# A nanobody against a sigma 54 modulation protein

Our target is a sigma 54 modulation protein / S30EA ribosomal protein, possibly just one domain of it, from an unclassified Candidatus Accumulibacter. The site lies mainly on its beta strands, where hydrophobic residues sit among charged and polar ones.

Target sequence: MRMKIQIQIQVISLPRAAALRRHASAQIKAALLRFPDIVESVSVQLSDITGPDRGGVDKLCRTVIRFRHSALWLIEELGSDMHQVIDRAANRVQECVSRQASCRPT

Starting nanobody: QVQLQESGGGLVQPGGSLRLSCAASGSIGSIYFNGWYRQTPGNQRELVATILADGRTVYADSLKGRFTISRENAENTVYLQMNSLKPEDTAIYYCKYETVTRFAFFPDYWGQGTQVTVSS

This is the structural model for those sequences.
Amino acid sequence: MRMKIQIQIQVISLPRAAALRRHASAQIKAALLRFPDIVESVSVQLSDITGPDRGGVDKLCRTVIRFRHSALWLIEELGSDMHQVIDRAANRVQECVSRQASCRPT
Amino acid sequence: QVQLQESGGGLVQPGGSLRLSCAASGSIGSIYFNGWYRQTPGNQRELVATILADGRTVYADSLKGRFTISRENAENTVYLQMNSLKPEDTAIYYCKYETVTRFAFFPDYWGQGTQVTVSS
């Protein structure tokens, strides 16, 4: 029986939070599609770590993958464009989950 | 729970240096993030420096090159080396500790703050 994966998205001090939540949720769901049974939850925090009136490399995406075997994996992506940062984070989530699915205890 | 003890603040002349320390104790997680923030009266706390879990550092642009954040994991201590201090660096400096739990949130903890005063 397939168990539901909990995905939670927190947006801190960024404009257009609803659009960012939708984009991050869609990208994370796509990243998990092939291996839904090994992940318990994914928590994502999107933030502007230097403050709202700055450009530059200050957009942070922190993603925590909680595997059902109690392992936690942290992925941090940093950049200037939050959409690109989210996309890179999701790609790393997919890679991480794929590697974990390939490791089996004997 | 995590407790934070800041030290190293004080009075210094322009051009001087200070090293702030923030020692963490209590329920220290295996995945955590550290930062230094500062606040002047009537203003919001602003980022000074942060160190990511993988060791990458981010600084406020106006401070780049003068301040260095570092971390000693064996002592659960984060440092801020402040060089070439200017009067505009006068503020209360706070350390921040963030971590992860099995829940979705990233709980954070703040020190009580340490005063840095730069004046002739």

No assay stands behind what follows: the structures are predicted, and every outcome is a computed judgment of the modelled interface.

Residues are numbered sequentially along each chain, not by an antibody scheme. All substitutions are in the nanobody, and each mutant is built from, and compared with, the best design so far.

## CDR2 and the CDR3 arginine

We begin with L52Y, D54Y and R102W. In CDR2, Leu52 rests on the target's Leu60 and Glu76, and Asp54 sits near that same acid. In CDR3, Arg102 forms a salt bridge with target Glu40 and a backbone hydrogen bond with target Arg66. The mutant is a far poorer predicted binder. No reliable pose emerges, so we can only suspect that the aromatic rings are too bulky.

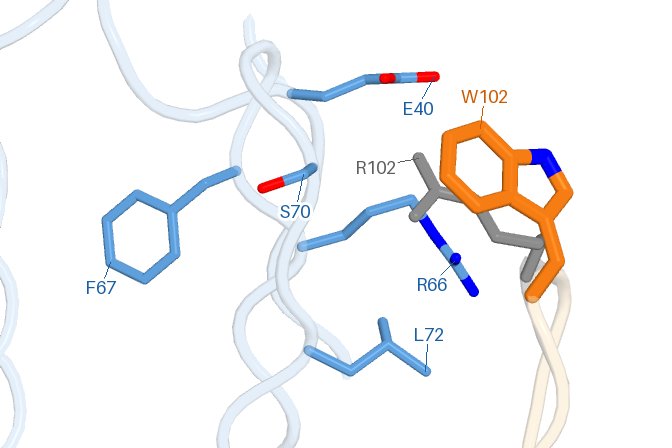
R102W near target Glu40 and Arg66, with the old side chain gray, the new one orange and target residues blue. The close-ups each come from a single predicted structure, whose polar contacts are dashed; the text goes by what most predictions agree on, which may be fewer bonds.

L52I and R102D revisit the leucine on target Leu60 and Glu76 and the arginine paired with target Glu40. The modelled interface deteriorates sharply. Ile52 keeps only Glu76, and Asp102 keeps its backbone bond but has no salt bridge. Nanobody Phe33 also slips off target Leu74 and Glu76. Charge reversal and altered packing may both contribute.

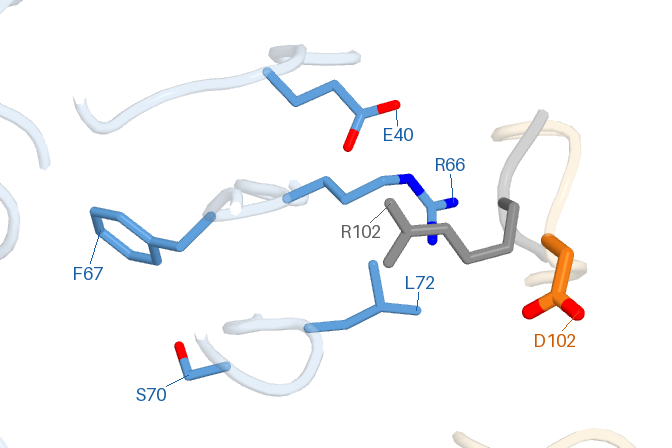
R102D beside target Glu40 and Arg66.

## CDR1 and the CDR3 phenylalanines

Next come I31L, F33W and F103L. In CDR1, Ile31 touches target Leu74, and Phe33 lies against target Arg62, Leu74 and Glu76. CDR3's Phe103 has no stable partner. This mutant comes out ahead in the prediction, and we carry it forward. Leu31 reaches both Leu72 and Leu74, Trp33 covers Arg62 and Leu74, and Leu103 remains unengaged. Nanobody Asp54 gains a backbone hydrogen bond with target Glu76, while nanobody Glu98 loses its salt bridge to Arg62. Fuller hydrophobic coverage is a plausible cause, though no substitution is isolated.

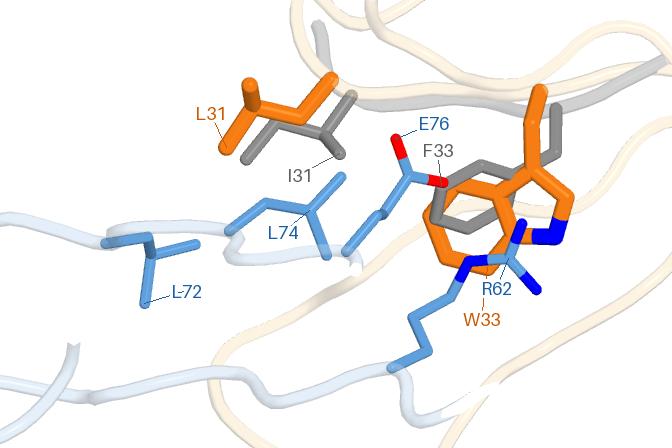
F33W and I31L with target Arg62, Leu72, Leu74 and Glu76.

W33Y, F105T and F106H replace that tryptophan on target Arg62 and Leu74, along with two CDR3 rings. Phe105 lies on target Gln8, Gln10 and Ser43, with a backbone bond to Arg66; Phe106 covers target Ser43, Gln45, Arg62 and Val64. The calculation strongly disfavors the mutant. Tyr33 hydrogen-bonds to Arg62 but leaves Leu74, and neither Thr105 nor His106 holds a contact. Too much packing has probably gone at once.

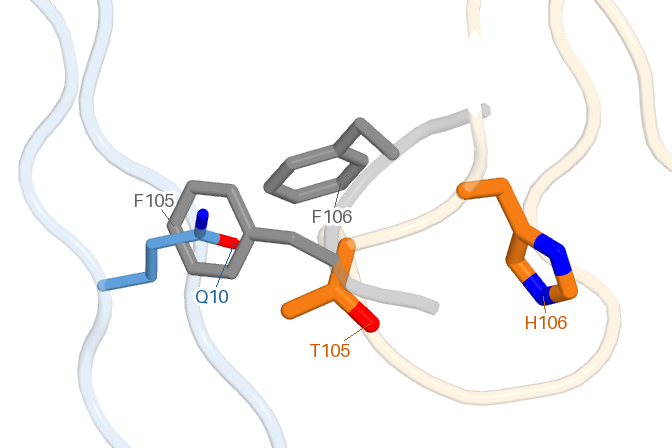
F106H and F105T near target Gln10, with the old binder laid onto the new pose.

L52W, F105I and F106Y change the same phenylalanines on the target's strands, plus the leucine on target Leu60 and Glu76. Here the prediction falls far behind. With no trustworthy pose, contacts cannot tell us why, although tryptophan may crowd position 52.

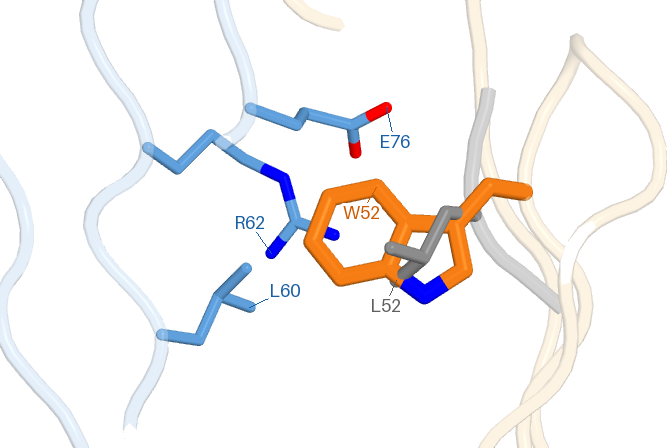
L52W near target Leu60, Arg62 and Glu76, with the mutant laid onto the earlier design's pose.

## Polar contacts around target Glu76

R56Y and R102Y exchange arginines for tyrosines. Arg56, in CDR2, hydrogen-bonds to the backbone of target Glu76, close to the like-charged target Arg92. Arg102 pairs with target Glu40 and bonds to the backbone of target Phe67 and Ser70. The result is a much poorer predicted binder. Tyr56 only grazes target Leu78, and Tyr102 finds no lasting partner. The rings apparently offer little in return for the lost polar contacts.

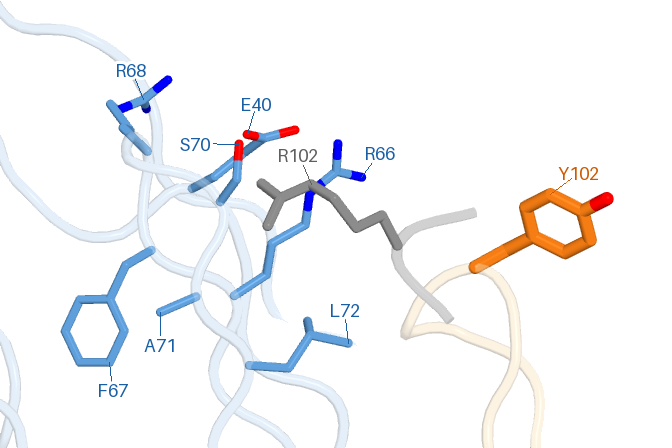
R102Y among target Glu40, Arg66, Phe67 and Ser70.

Now consider D54S, V58I and F105T. Asp54 has its backbone bond with target Glu76, Val58 rests on target Ile49 and Leu78, and Phe105 covers target Gln8, Gln10 and Ser43. The modelled interface deteriorates. Ile58 packs as valine did, but Ser54 hardly reaches Glu76, Thr105 disengages, and nanobody Arg56 loses its hydrogen bond. Those losses seem to outweigh any relief from separating the acids.

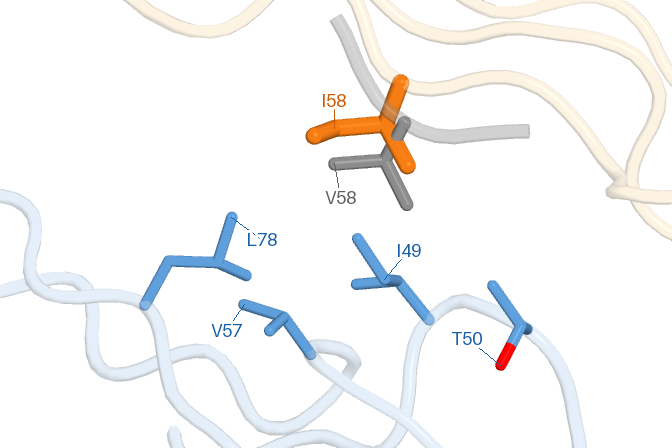
V58I against target Ile49 and Leu78.

L31D, D54N and Y59F alter the leucine on target Leu72 and Leu74, the aspartate bonded to target Glu76, and a CDR2 tyrosine that brushes target Thr50. This combination is heavily disfavored by the calculation. Asn54 adds hydrogen bonding to Glu76, but Arg56 again lets go, Phe59 has no steady contact, and Asp31 scarcely meets Leu74. An acid is probably a poor match for that leucine patch.

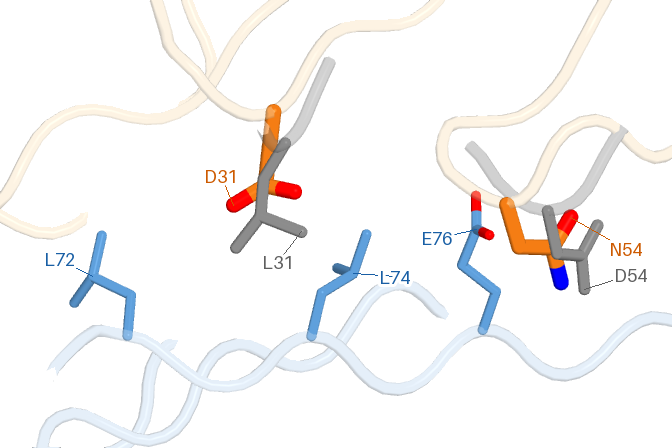
D54N and L31D with target Leu72, Leu74 and Glu76.

A53S and R56K are conservative CDR2 changes. Ala53 bonds to target Glu76 through its backbone, and Arg56 bonds to that glutamate's backbone. The mutant comes out behind in the prediction. Ser53 adds a hydrogen bond to Glu76, yet Lys56 makes no stable contact and Asp54 loses its backbone bond. Lysine may lack the reach and geometry of arginine here.

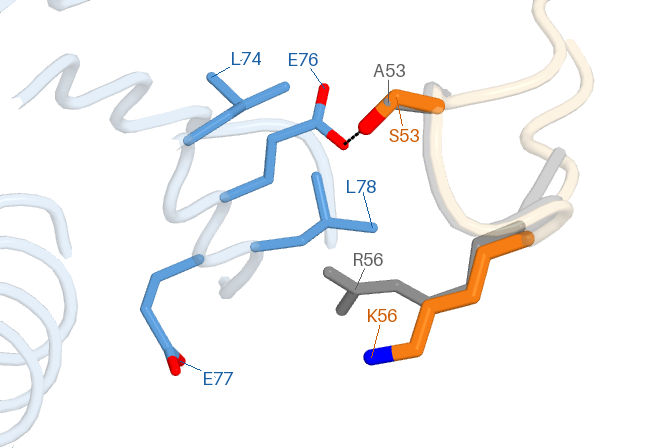
A53S and R56K near target Leu74, Glu76 and Leu78.

## The loop flanks and the leucine patch

G29S in CDR1 and P107L in CDR3 change residues with no steady target contact. The modelled interface improves, and this becomes the best design so far. Neither new residue engages the target. Instead, nanobody Ala104 gains a backbone bond with target Ser43 and packs against target Val64, while Thr101 loses its bond to target Arg66 and Arg102 its salt bridge. Glycine and proline both shape backbones, so replacing them may let the loops settle differently.

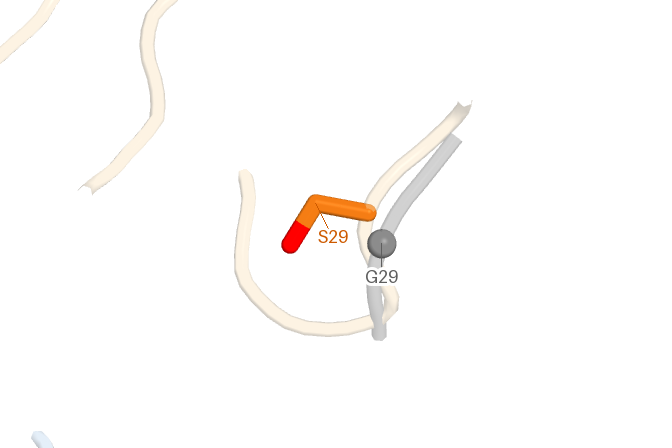
G29S, with no target residue close enough to be drawn.

L31R and A53K put positive charges in place of the leucine on target Leu72 and Leu74 and the alanine bonded to target Glu76. We get a poorer predicted binder. Arg31 packs against Leu72 and bonds to its backbone, but gives up Leu74. Lys53 touches Leu74 and keeps its backbone bond, whereas Asp54 loses its own. Charge at position 31 again looks ill suited to the leucines.

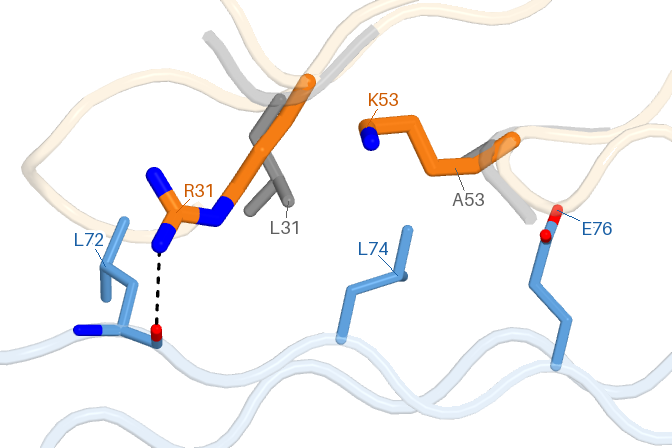
A53K and L31R beside target Leu72, Leu74 and Glu76.

L31F, W33Y and A104T follow. Leu31 and Trp33 share target Leu74 and touch Leu72 and Arg62 respectively; Ala104 meets target Ser43 and Val64. The calculation disfavors this mutant. Phe31 spreads onto target Trp73 and Thr104 adds hydrogen bonding to Ser43, but Tyr33 leaves Leu74 and Thr104 leaves Val64. The lost packing may matter more than the gains.

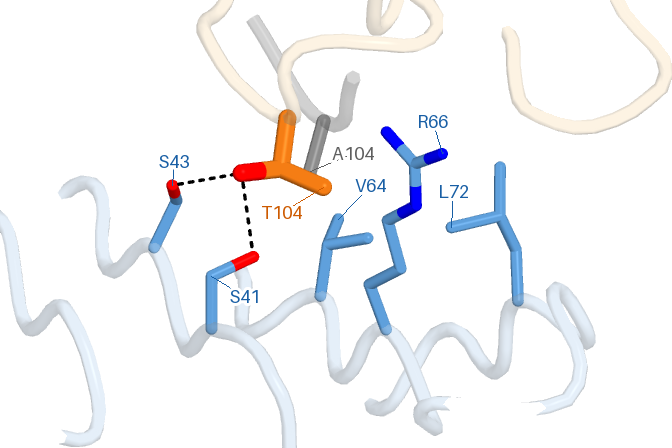
A104T near target Ser43 and Val64.

A53K returns with V58I, at the alanine bonded to target Glu76 and the valine on target Ile49 and Leu78. The prediction is essentially unchanged, so we keep neither. Ile58 preserves the packing, and Lys53 keeps the backbone bond and touches target Leu74, which nanobody Leu31 relinquishes. Both seem tolerated, pointing to L31R as the likelier problem when it accompanied A53K.

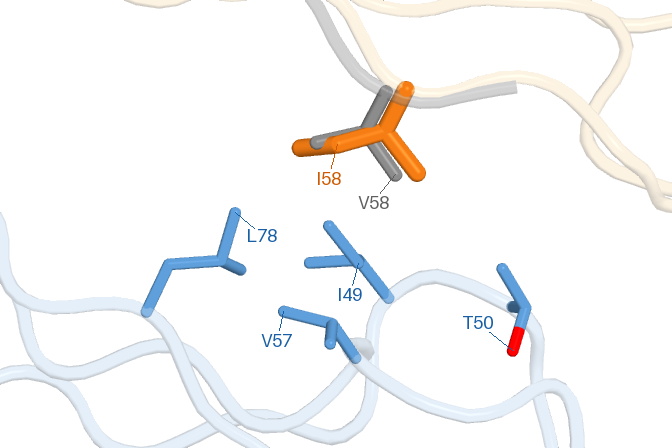
V58I with target Ile49, Thr50, Val57 and Leu78.

## The side chain facing target Arg62

W33R and L103F replace the tryptophan on target Arg62 and Leu74 and a leucine that skims target Ser41 and Arg66. The mutant comes out far behind in the prediction. Phe103 remains peripheral, while Arg33 loses the packing and faces Arg62 with a like charge, a likely source of repulsion.

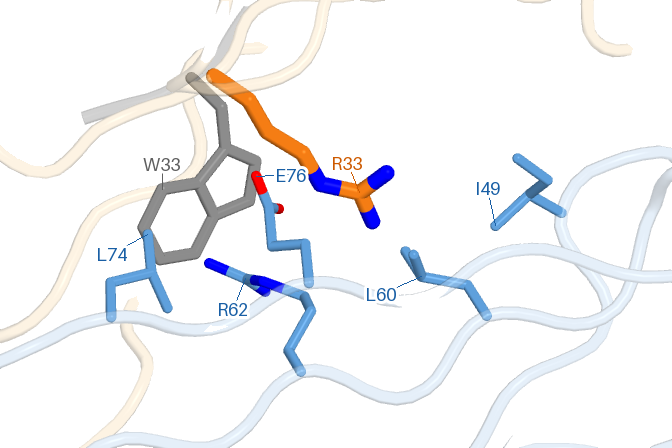
W33R near target Arg62, Leu74 and Glu76.

W33T and R102K change that same tryptophan and an arginine that now only brushes target Arg66 and Leu72. Predicted binding is poorer. Lys102 is just as marginal, and Thr33 hydrogen-bonds to target Glu76 but covers neither Arg62 nor Leu74. A small polar residue probably cannot replace the broad ring. Nanobody Glu98 regains its salt bridge to Arg62, as in several other disfavored mutants, without rescuing the design.

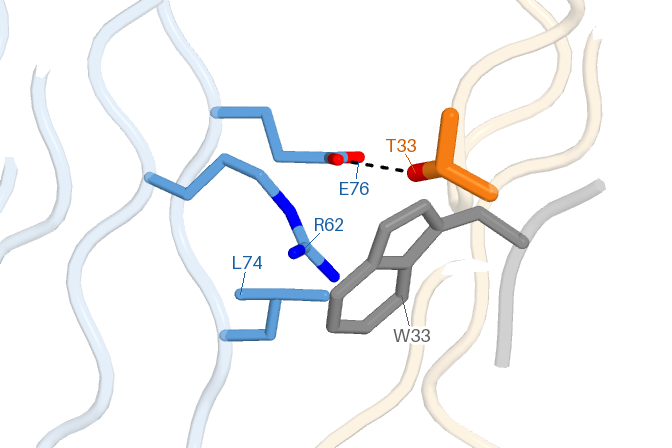
W33T with target Arg62, Leu74 and Glu76.

## Position 52, beside target Leu60 and Leu78

Take L52M with F105E. Leu52 lies on target Leu60 and Glu76, and Phe105 by now only grazes target Gln8. The calculation favors this mutant, and both substitutions are carried forward. Met52 keeps Glu76 and trades Leu60 for target Leu78, while Glu105 has no steady partner. Flexible methionine may fit well, or an exposed position may prefer a polar residue; the contacts do not settle it.

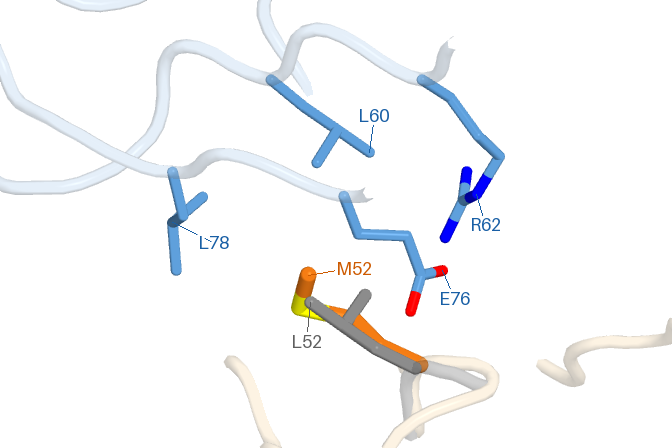
L52M among target Leu60, Arg62, Glu76 and Leu78.

M52Y and A53N alter the methionine on target Glu76 and Leu78 and the alanine bonded to Glu76. The modelled interface deteriorates badly. Tyr52 loses Leu78, Asn53 touches target Leu74, and the backbone bonds from positions 53 and 54 disappear. As with the earlier rings at 52, we can suspect that bulk displaces CDR2, though asparagine may share the blame.

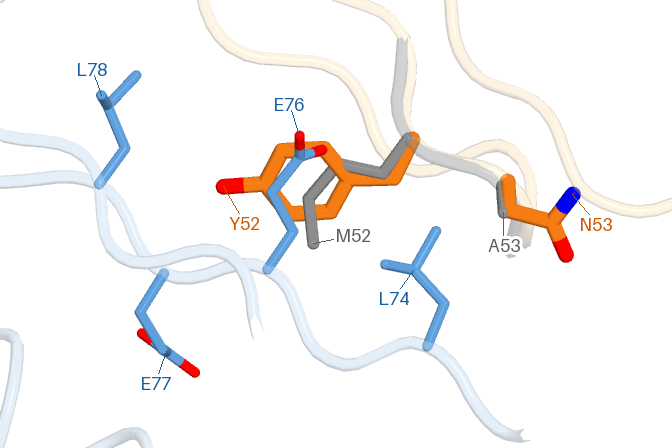
M52Y and A53N near target Leu74, Glu76 and Leu78, with the old binder laid onto the new pose.

L31I and M52L restore starting residues, replacing the leucine on target Leu72 and Leu74 and the methionine on target Glu76 and Leu78. The mutant comes out about level in the prediction and is not adopted. Ile31 reaches both leucines, and Leu52 returns to target Leu60 and Glu76. These aliphatic alternatives appear interchangeable here, which cautions against crediting methionine alone for the earlier gain.

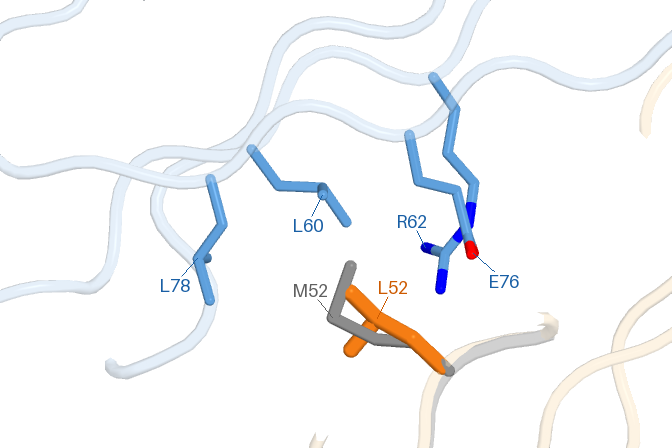
M52L with target Leu60, Glu76 and Leu78.

## What this target wants

The best design overall carries G29S, I31L, F33W, L52M, F103L, F105E and P107L. It is a far better predicted binder than the start, with a confidently modelled interface.

Final nanobody: QVQLQESGGGLVQPGGSLRLSCAASGSISSLYWNGWYRQTPGNQRELVATIMADGRTVYADSLKGRFTISRENAENTVYLQMNSLKPEDTAIYYCKYETVTRLAEFLDYWGQGTQVTVSS

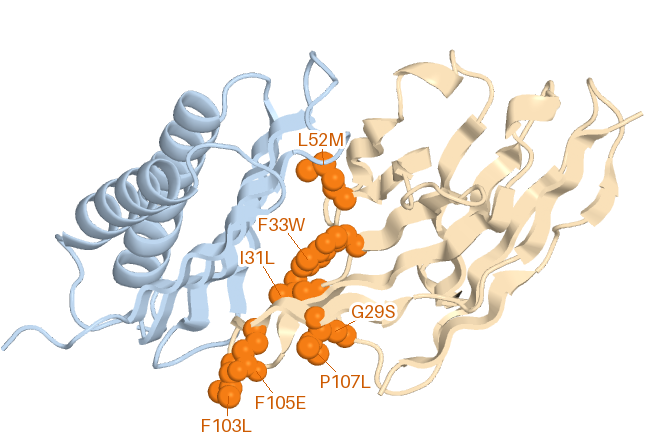
The final complex, with the target pale blue, the binder pale orange and side chains that differ from the start as orange spheres.

Because substitutions came in groups, the preferences at individual positions are inferences. In CDR1, the predictions favor leucine or isoleucine at 31, against target Leu72 and Leu74, and tryptophan at 33, across target Arg62 and Leu74. In CDR2, they favor methionine or leucine at 52, backbone bonds from 53 and 54 to target Glu76, arginine at 56, and valine or isoleucine at 58 on target Ile49 and Leu78. In CDR3, they favor Ala104 against target Ser43 and Val64, and Phe106 spread over the strands from Ser43 to Val64.

The predictions disfavor charge at 31, arginine or smaller polar residues at 33, aromatic rings at 52, and losing the hydrogen bond from Arg56. Extra salt bridges or hydrogen bonds do not appear to pay for lost packing, so the favored designs keep the hydrophobic patches covered and CDR2 seated against target Glu76.